A lysine on a strand of molybdopterin-guanine dinucleotide biosynthesis protein B is the landmark of this binding site, with a phenylalanine, a leucine and a serine of the binder gathered around it. The binder is a 75-residue miniprotein of three helices, and it meets the target mainly through helix 2.

Target sequence: MAPPVFGIAGWKNAGKTTLTTRLIADFAARGLRVAAVKHSHHAAMAGGPGTDSARHRAAGAAASALVWPGGWMLDGMRRGASEPMLDEVLAALPACDLVLVEGYKGAPHDKIETRRADQPDPRRLEGTVPGVVAVVADHAVETALPRFHSDDIAAIAGFILERTGLRLP

Starting binder: GIEELYEAFEAEVKRQILRKYPNPDEQAKHVLGLLFFLDFSDFLDRVEDGEDVPAVLNEVVSKAKASFESFLANR

All structures and outcomes here are computed predictions, and none has been checked in the laboratory. The landmark lysine is target Lys38. Every swap is made in the binder, on the best design so far, and is judged against that design.

Trial 1, Glu48Ser, is expected to help, and the swap is kept. On helix 2, the glutamate hydrogen-bonds to target His41, whereas the shorter, neutral serine bonds to the neighbouring His42. The benefit could come from the new bond or from removing the long acidic side chain.

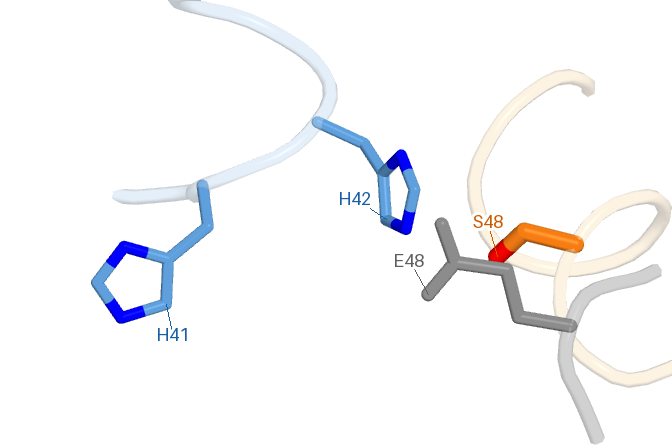
Glu48Ser is shown with the old side chain in gray, the new one in orange, and target His41 and His42 in blue. Each close-up shows one of several predicted models, with close polar atoms joined by dashes; the text goes by what most predictions agree on, which may be fewer bonds.

In trial 2, Gly33Gln is expected to hurt badly, so glycine stays. Either residue at this helix 2 position only grazes target Trp68, but binder Asp45 loses a salt bridge to target Lys38. The added side chain may disturb how the helix sits.

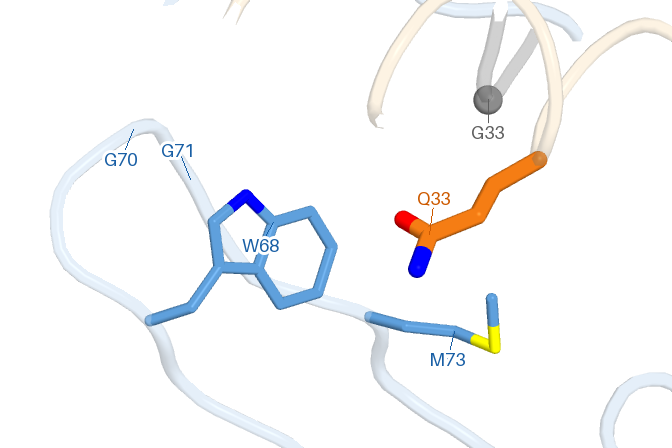
Gly33Gln appears with target Trp68, Gly70, Gly71 and Met73.

Trial 3 makes Val60Arg, which is expected to help greatly and is carried forward. Valine on helix 3 has no lasting contact with the target, while arginine reaches target Thr18 with a hydrogen bond. The binder shifts, bringing its Ile2 against target Met45. A long hydrogen-bond donor plausibly gives helix 3 an extra anchor.

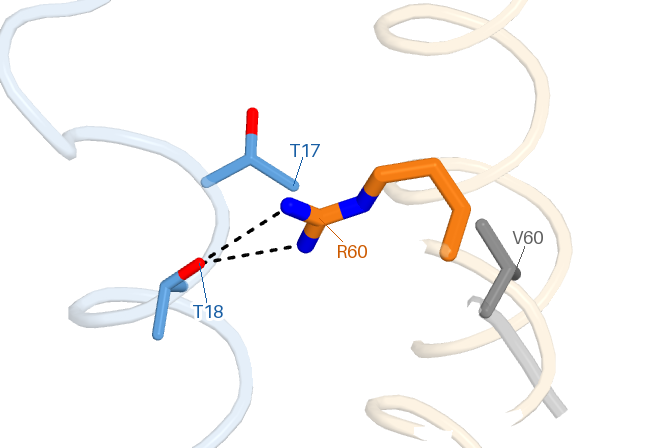
Val60Arg is drawn beside target Thr17 and Thr18.

Gln27Phe, in trial 4, is expected to hurt and is dropped. The helix 2 glutamine hydrogen-bonds to the backbone of target Ala28, which phenylalanine can only lean against. The binder moves, and its Glu3 and Tyr6 meet target Pro49. A bulky, wholly nonpolar ring may suit this spot poorly.

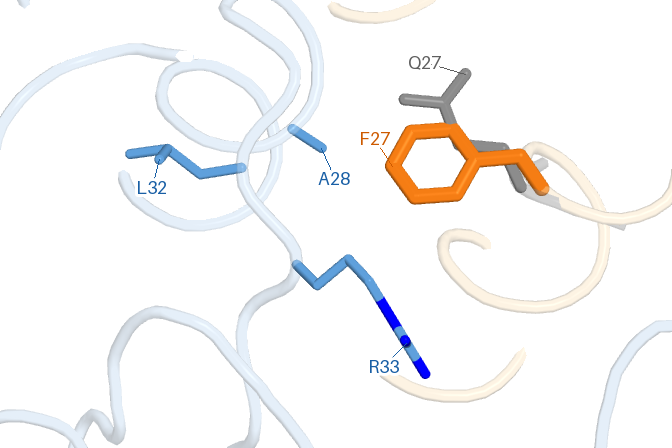
Gln27Phe is shown with target Ala28, Leu32 and Arg33.

Trial 5 tries Leu32Gln, which is expected to hurt severely and is rejected. This helix 2 leucine has no stable target contact, yet with glutamine the binder cannot be placed reliably. The leucine may support the binder's own fold.

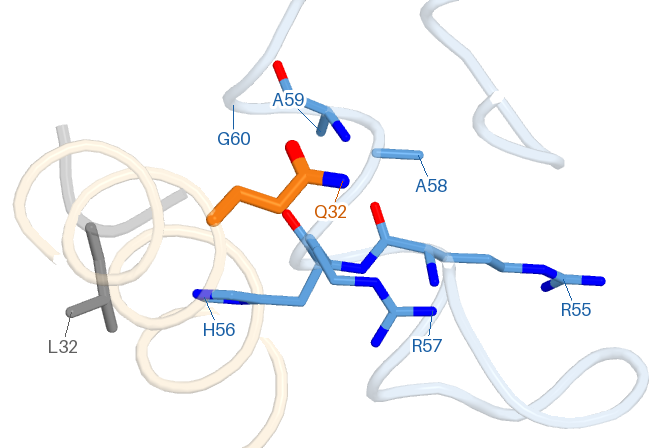
Leu32Gln is laid onto the earlier design's pose, near target Arg55 through Gly60.

In trial 6, His30Arg is expected to make little difference, and histidine remains. Histidine on helix 2 rests against target Gly60, while arginine, in a shifted pose, just brushes target Pro69 and Gly70. The Gly60 contact seems dispensable.

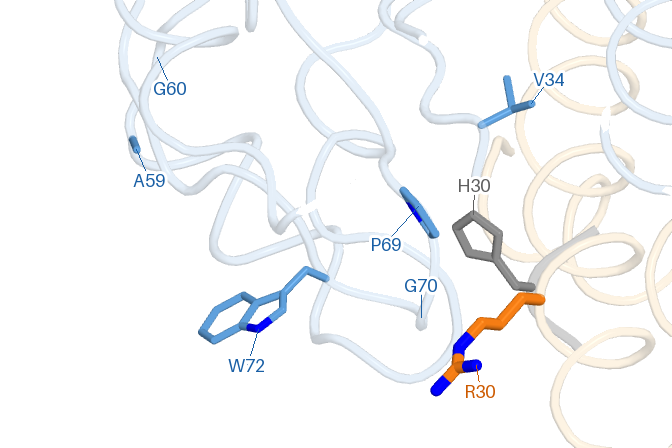
His30Arg appears with target residues including Gly60, Pro69 and Gly70.

Trial 7 combines Tyr6Trp/His30Thr, a pair that is expected to hurt and is not kept. On helix 1, tyrosine skims target Met45 and nearby residues, whereas the larger tryptophan lies against target Gly48 and Pro49. Threonine gives up histidine's contact with target Gly60 for a faint one with Gly70, and the binder shifts. Neither swap can be blamed alone.

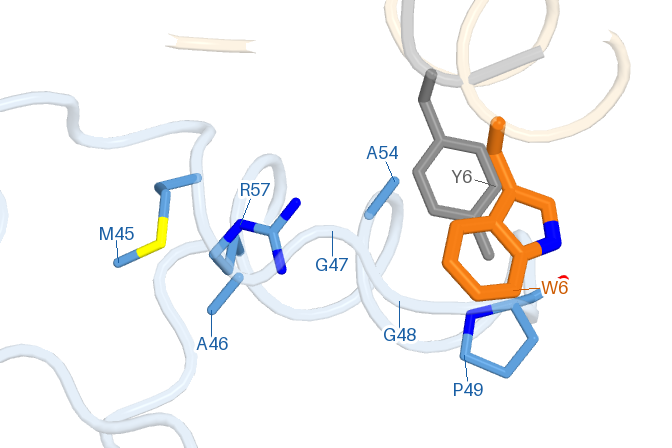
Tyr6Trp is drawn with target residues including Met45, Gly48 and Pro49.

Trial 8 combines Asp45Leu/Lys63Asn, a pair that is expected to help and is kept. On helix 2, aspartate's salt bridge to target Lys38 and hydrogen bond to His42 give way to leucine packing against target His42 and Met45. On helix 3, lysine hardly reaches target Thr18, while asparagine sits against it and hydrogen-bonds to target Thr21.

As the binder resettles, its His30 and Leu34 meet target Ala62, and Leu34 also meets target Val34. Binder Ile2 leaves target Met45, and binder Ser41 loses a hydrogen bond to target Lys38. Leucine beside methionine and an amide beside threonines are both sensible matches, but their contributions cannot be separated.

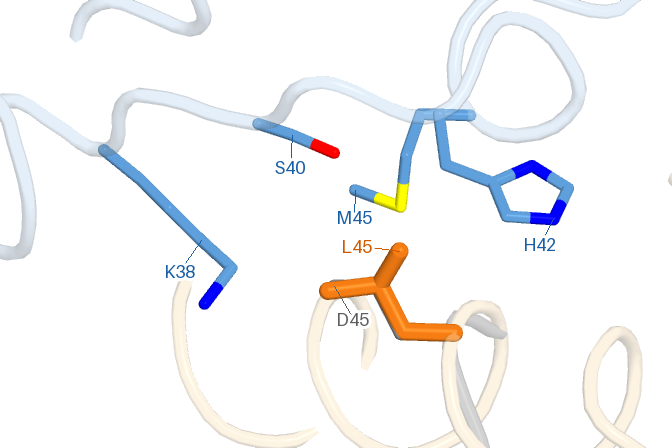
Asp45Leu is shown with the old binder laid onto the new pose, beside target Lys38, Ser40, His42 and Met45.

No real change is expected from Ser48Phe in trial 9, so serine stays. The ring trades the hydrogen bond to target His42 for packing against His42 and Ala44. Either the packing compensates or the bond matters little.

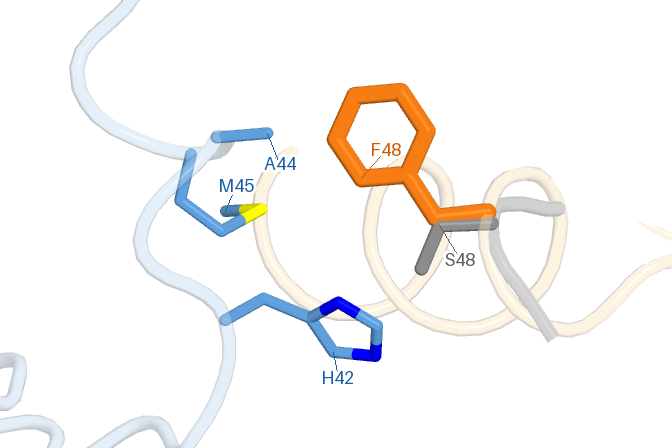
Ser48Phe appears with target His42, Ala44 and Met45.

Trial 10 tests His30Arg in the current design, where it is expected to be neutral and is not adopted. Both side chains hydrogen-bond to the backbone of target Val34, which may explain the tie. Packing against target Ala62 is lost, while binder Asp49 gains a hydrogen bond to target His42.

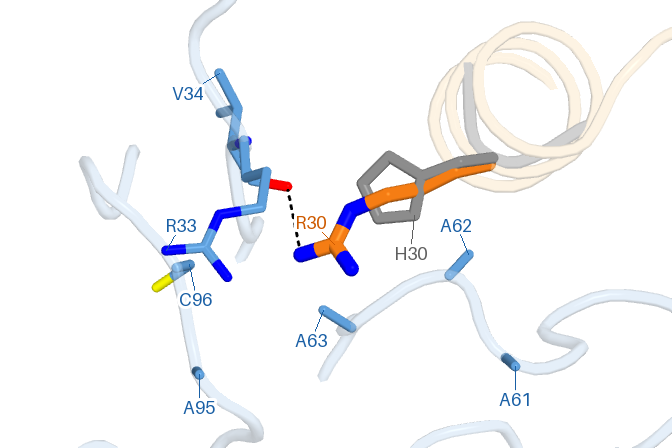
His30Arg is drawn with target residues including Val34 and Ala62.

Arg60Asp, in trial 11, is expected to hurt, and arginine is retained. The short acid loses the hydrogen bond to target Thr18 and finds no steady partner. In the shifted complex, binder Ser67 meets target Thr21, but binder Leu34 leaves target Ala62. Like valine, aspartate probably lacks the reach this position needs.

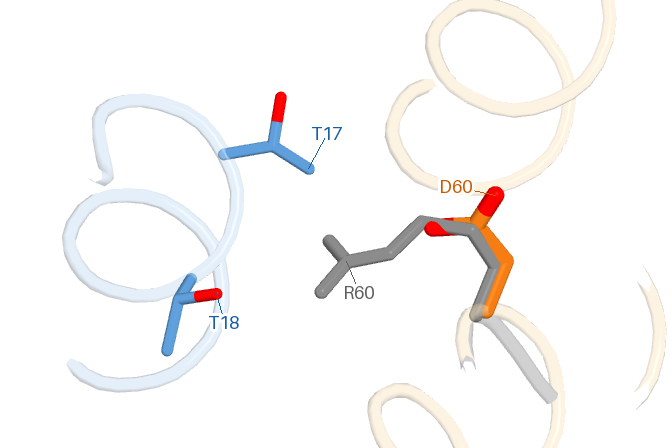
Arg60Asp is shown beside target Thr17 and Thr18.

Trial 12 makes Ser67Leu, which is expected to hurt and is set aside. Serine on helix 3 lightly touches target Thr21, Arg22 and Ala25. Leucine presses against them, but binder Phe71 loses its contact with Ala25. The extra bulk may prop the helix away from the target.

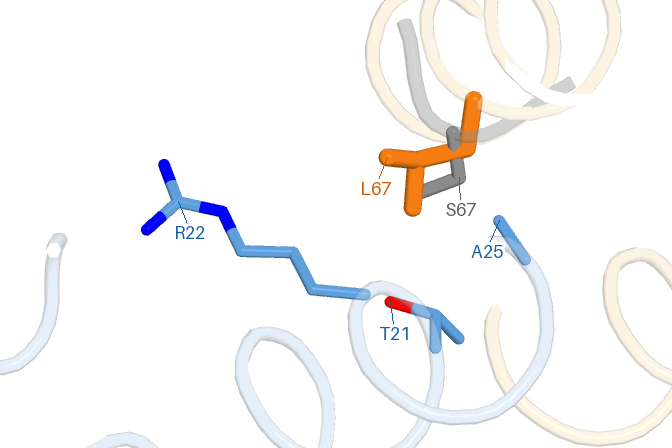
Ser67Leu appears with target Thr21, Arg22 and Ala25.

In trial 13, Asp42Gln is expected to hurt, so aspartate stays on helix 2. Glutamine keeps the packing against target Thr17 and adds a hydrogen bond to it. However, binder His30 parts from target Ala62, and binder Leu34 from target Val34. These distant losses may outweigh the local gain.

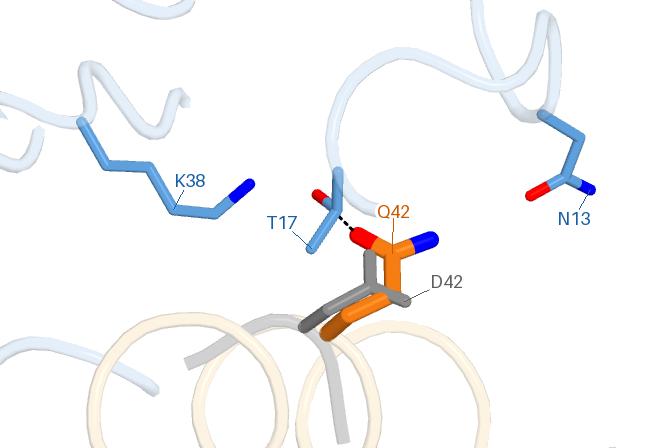
Asp42Gln is drawn with target Asn13, Thr17 and Lys38.

Ser48Ala, in trial 14, is expected neither to help nor to hurt, and is not taken up. Alanine lacks serine's bond to target His42 and only grazes His42 and Ala44. Binder Asp49 bonds to His42 instead, binder His30 bonds to the backbone of target Ala62, and binder Tyr6 meets target His56, while binder Leu44 leaves target Met45. Since alanine and phenylalanine both match serine, the gain in trial 1 may owe more to removing glutamate.

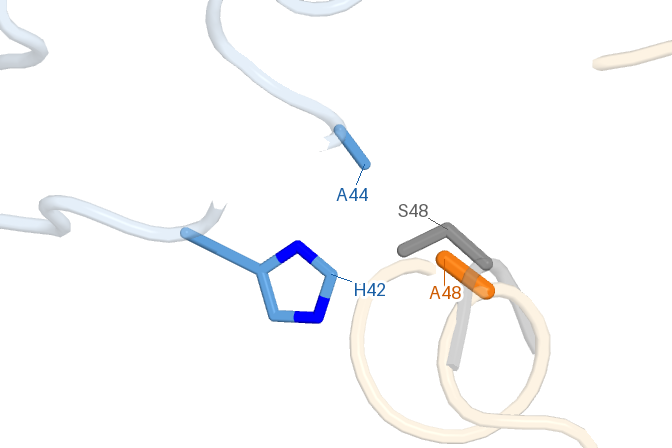
Ser48Ala is shown with target His42 and Ala44.

Trial 15, Gln27His, is expected to leave things about level, and glutamine remains. Histidine rests on target Ala28 without the backbone hydrogen bond, and binder Asp49 gains a bond to target His42. Losing the Ala28 bond therefore seems insufficient to explain phenylalanine's penalty. Histidine's smaller, polar ring may be easier to accommodate.

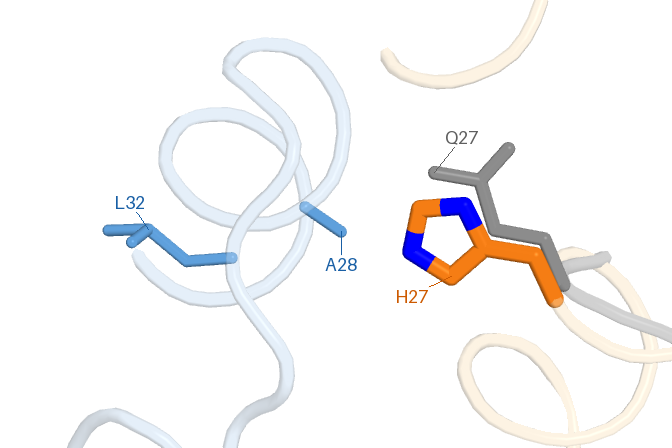
Gln27His appears beside target Ala28 and Leu32.

In trial 16, Ser67Glu is expected to hurt and is discarded. Where serine makes only glancing contact, glutamate packs against target Thr21 and Arg22 and forms a salt bridge with the latter. These contacts do not explain the loss, though size is again a suspect.

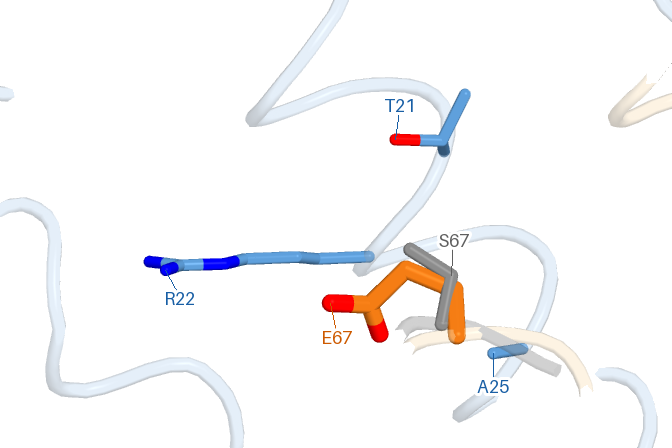
Ser67Glu is drawn with target Thr21, Arg22 and Ala25.

Trial 17 makes Ser67Tyr, which is expected to hurt greatly, so serine stays. Serine's light contacts give way to a complex with no dependable arrangement. Together with leucine and glutamate, tyrosine suggests that there is little room opposite this target helix.

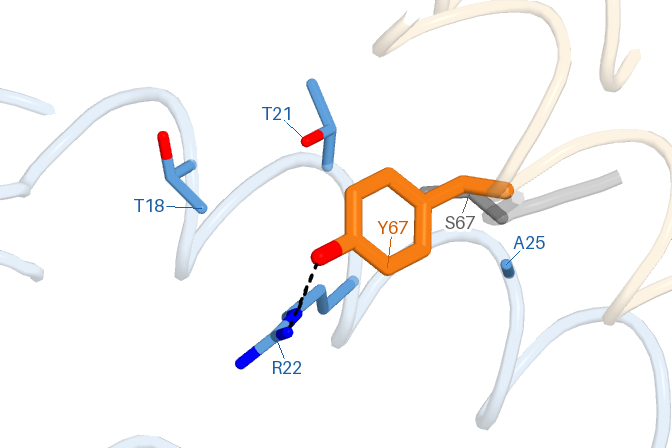
Ser67Tyr is laid onto the earlier design's pose, near target Thr18, Thr21, Arg22 and Ala25.

The best design overall comes from trial 8. It carries Asp45Leu/Glu48Ser/Val60Arg/Lys63Asn and is predicted to be far better than the start.

Final binder: GIEELYEAFEAEVKRQILRKYPNPDEQAKHVLGLLFFLDFSDFLLRVSDGEDVPAVLNERVSNAKASFESFLANR

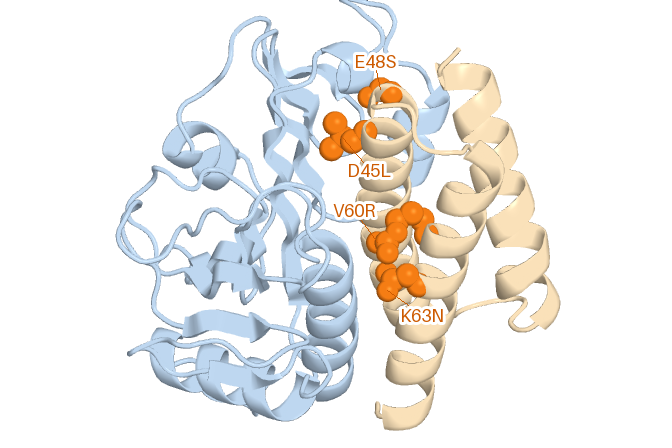
The whole final complex shows the target in pale blue, the binder in pale orange, and the side chains that differ from the start as orange spheres.

For this target, the predictions favor a largely nonpolar face on helix 2. Binder Leu34, Leu35 and Leu38 cover target Thr20, Thr21 and Ile24, while binder Phe37 lies across the strands around target Lys38. On helix 3, Phe71 covers target Ala25, Ala28 and Ala29, and on helix 2, Asp49 pairs with target Lys12. These binder positions are never swapped, so their importance is inferred from modelled contacts alone.

Among the tested binder positions, the predictions favor a long hydrogen-bond donor, arginine, at 60 to reach target Thr18. They also favor nonpolar leucine at 45, against target His42 and Met45, together with polar asparagine at 63, bonded to target Thr21. Binder position 48 accepts serine, alanine or phenylalanine, position 30 histidine or arginine, and position 27 glutamine or histidine.

The predictions favor keeping binder Leu32, Gly33, Asp42 and Ser67, and avoiding glutamate at 48, phenylalanine at 27 and short side chains at 60. Bulk at 67 is disfavored even when it adds contacts or a salt bridge.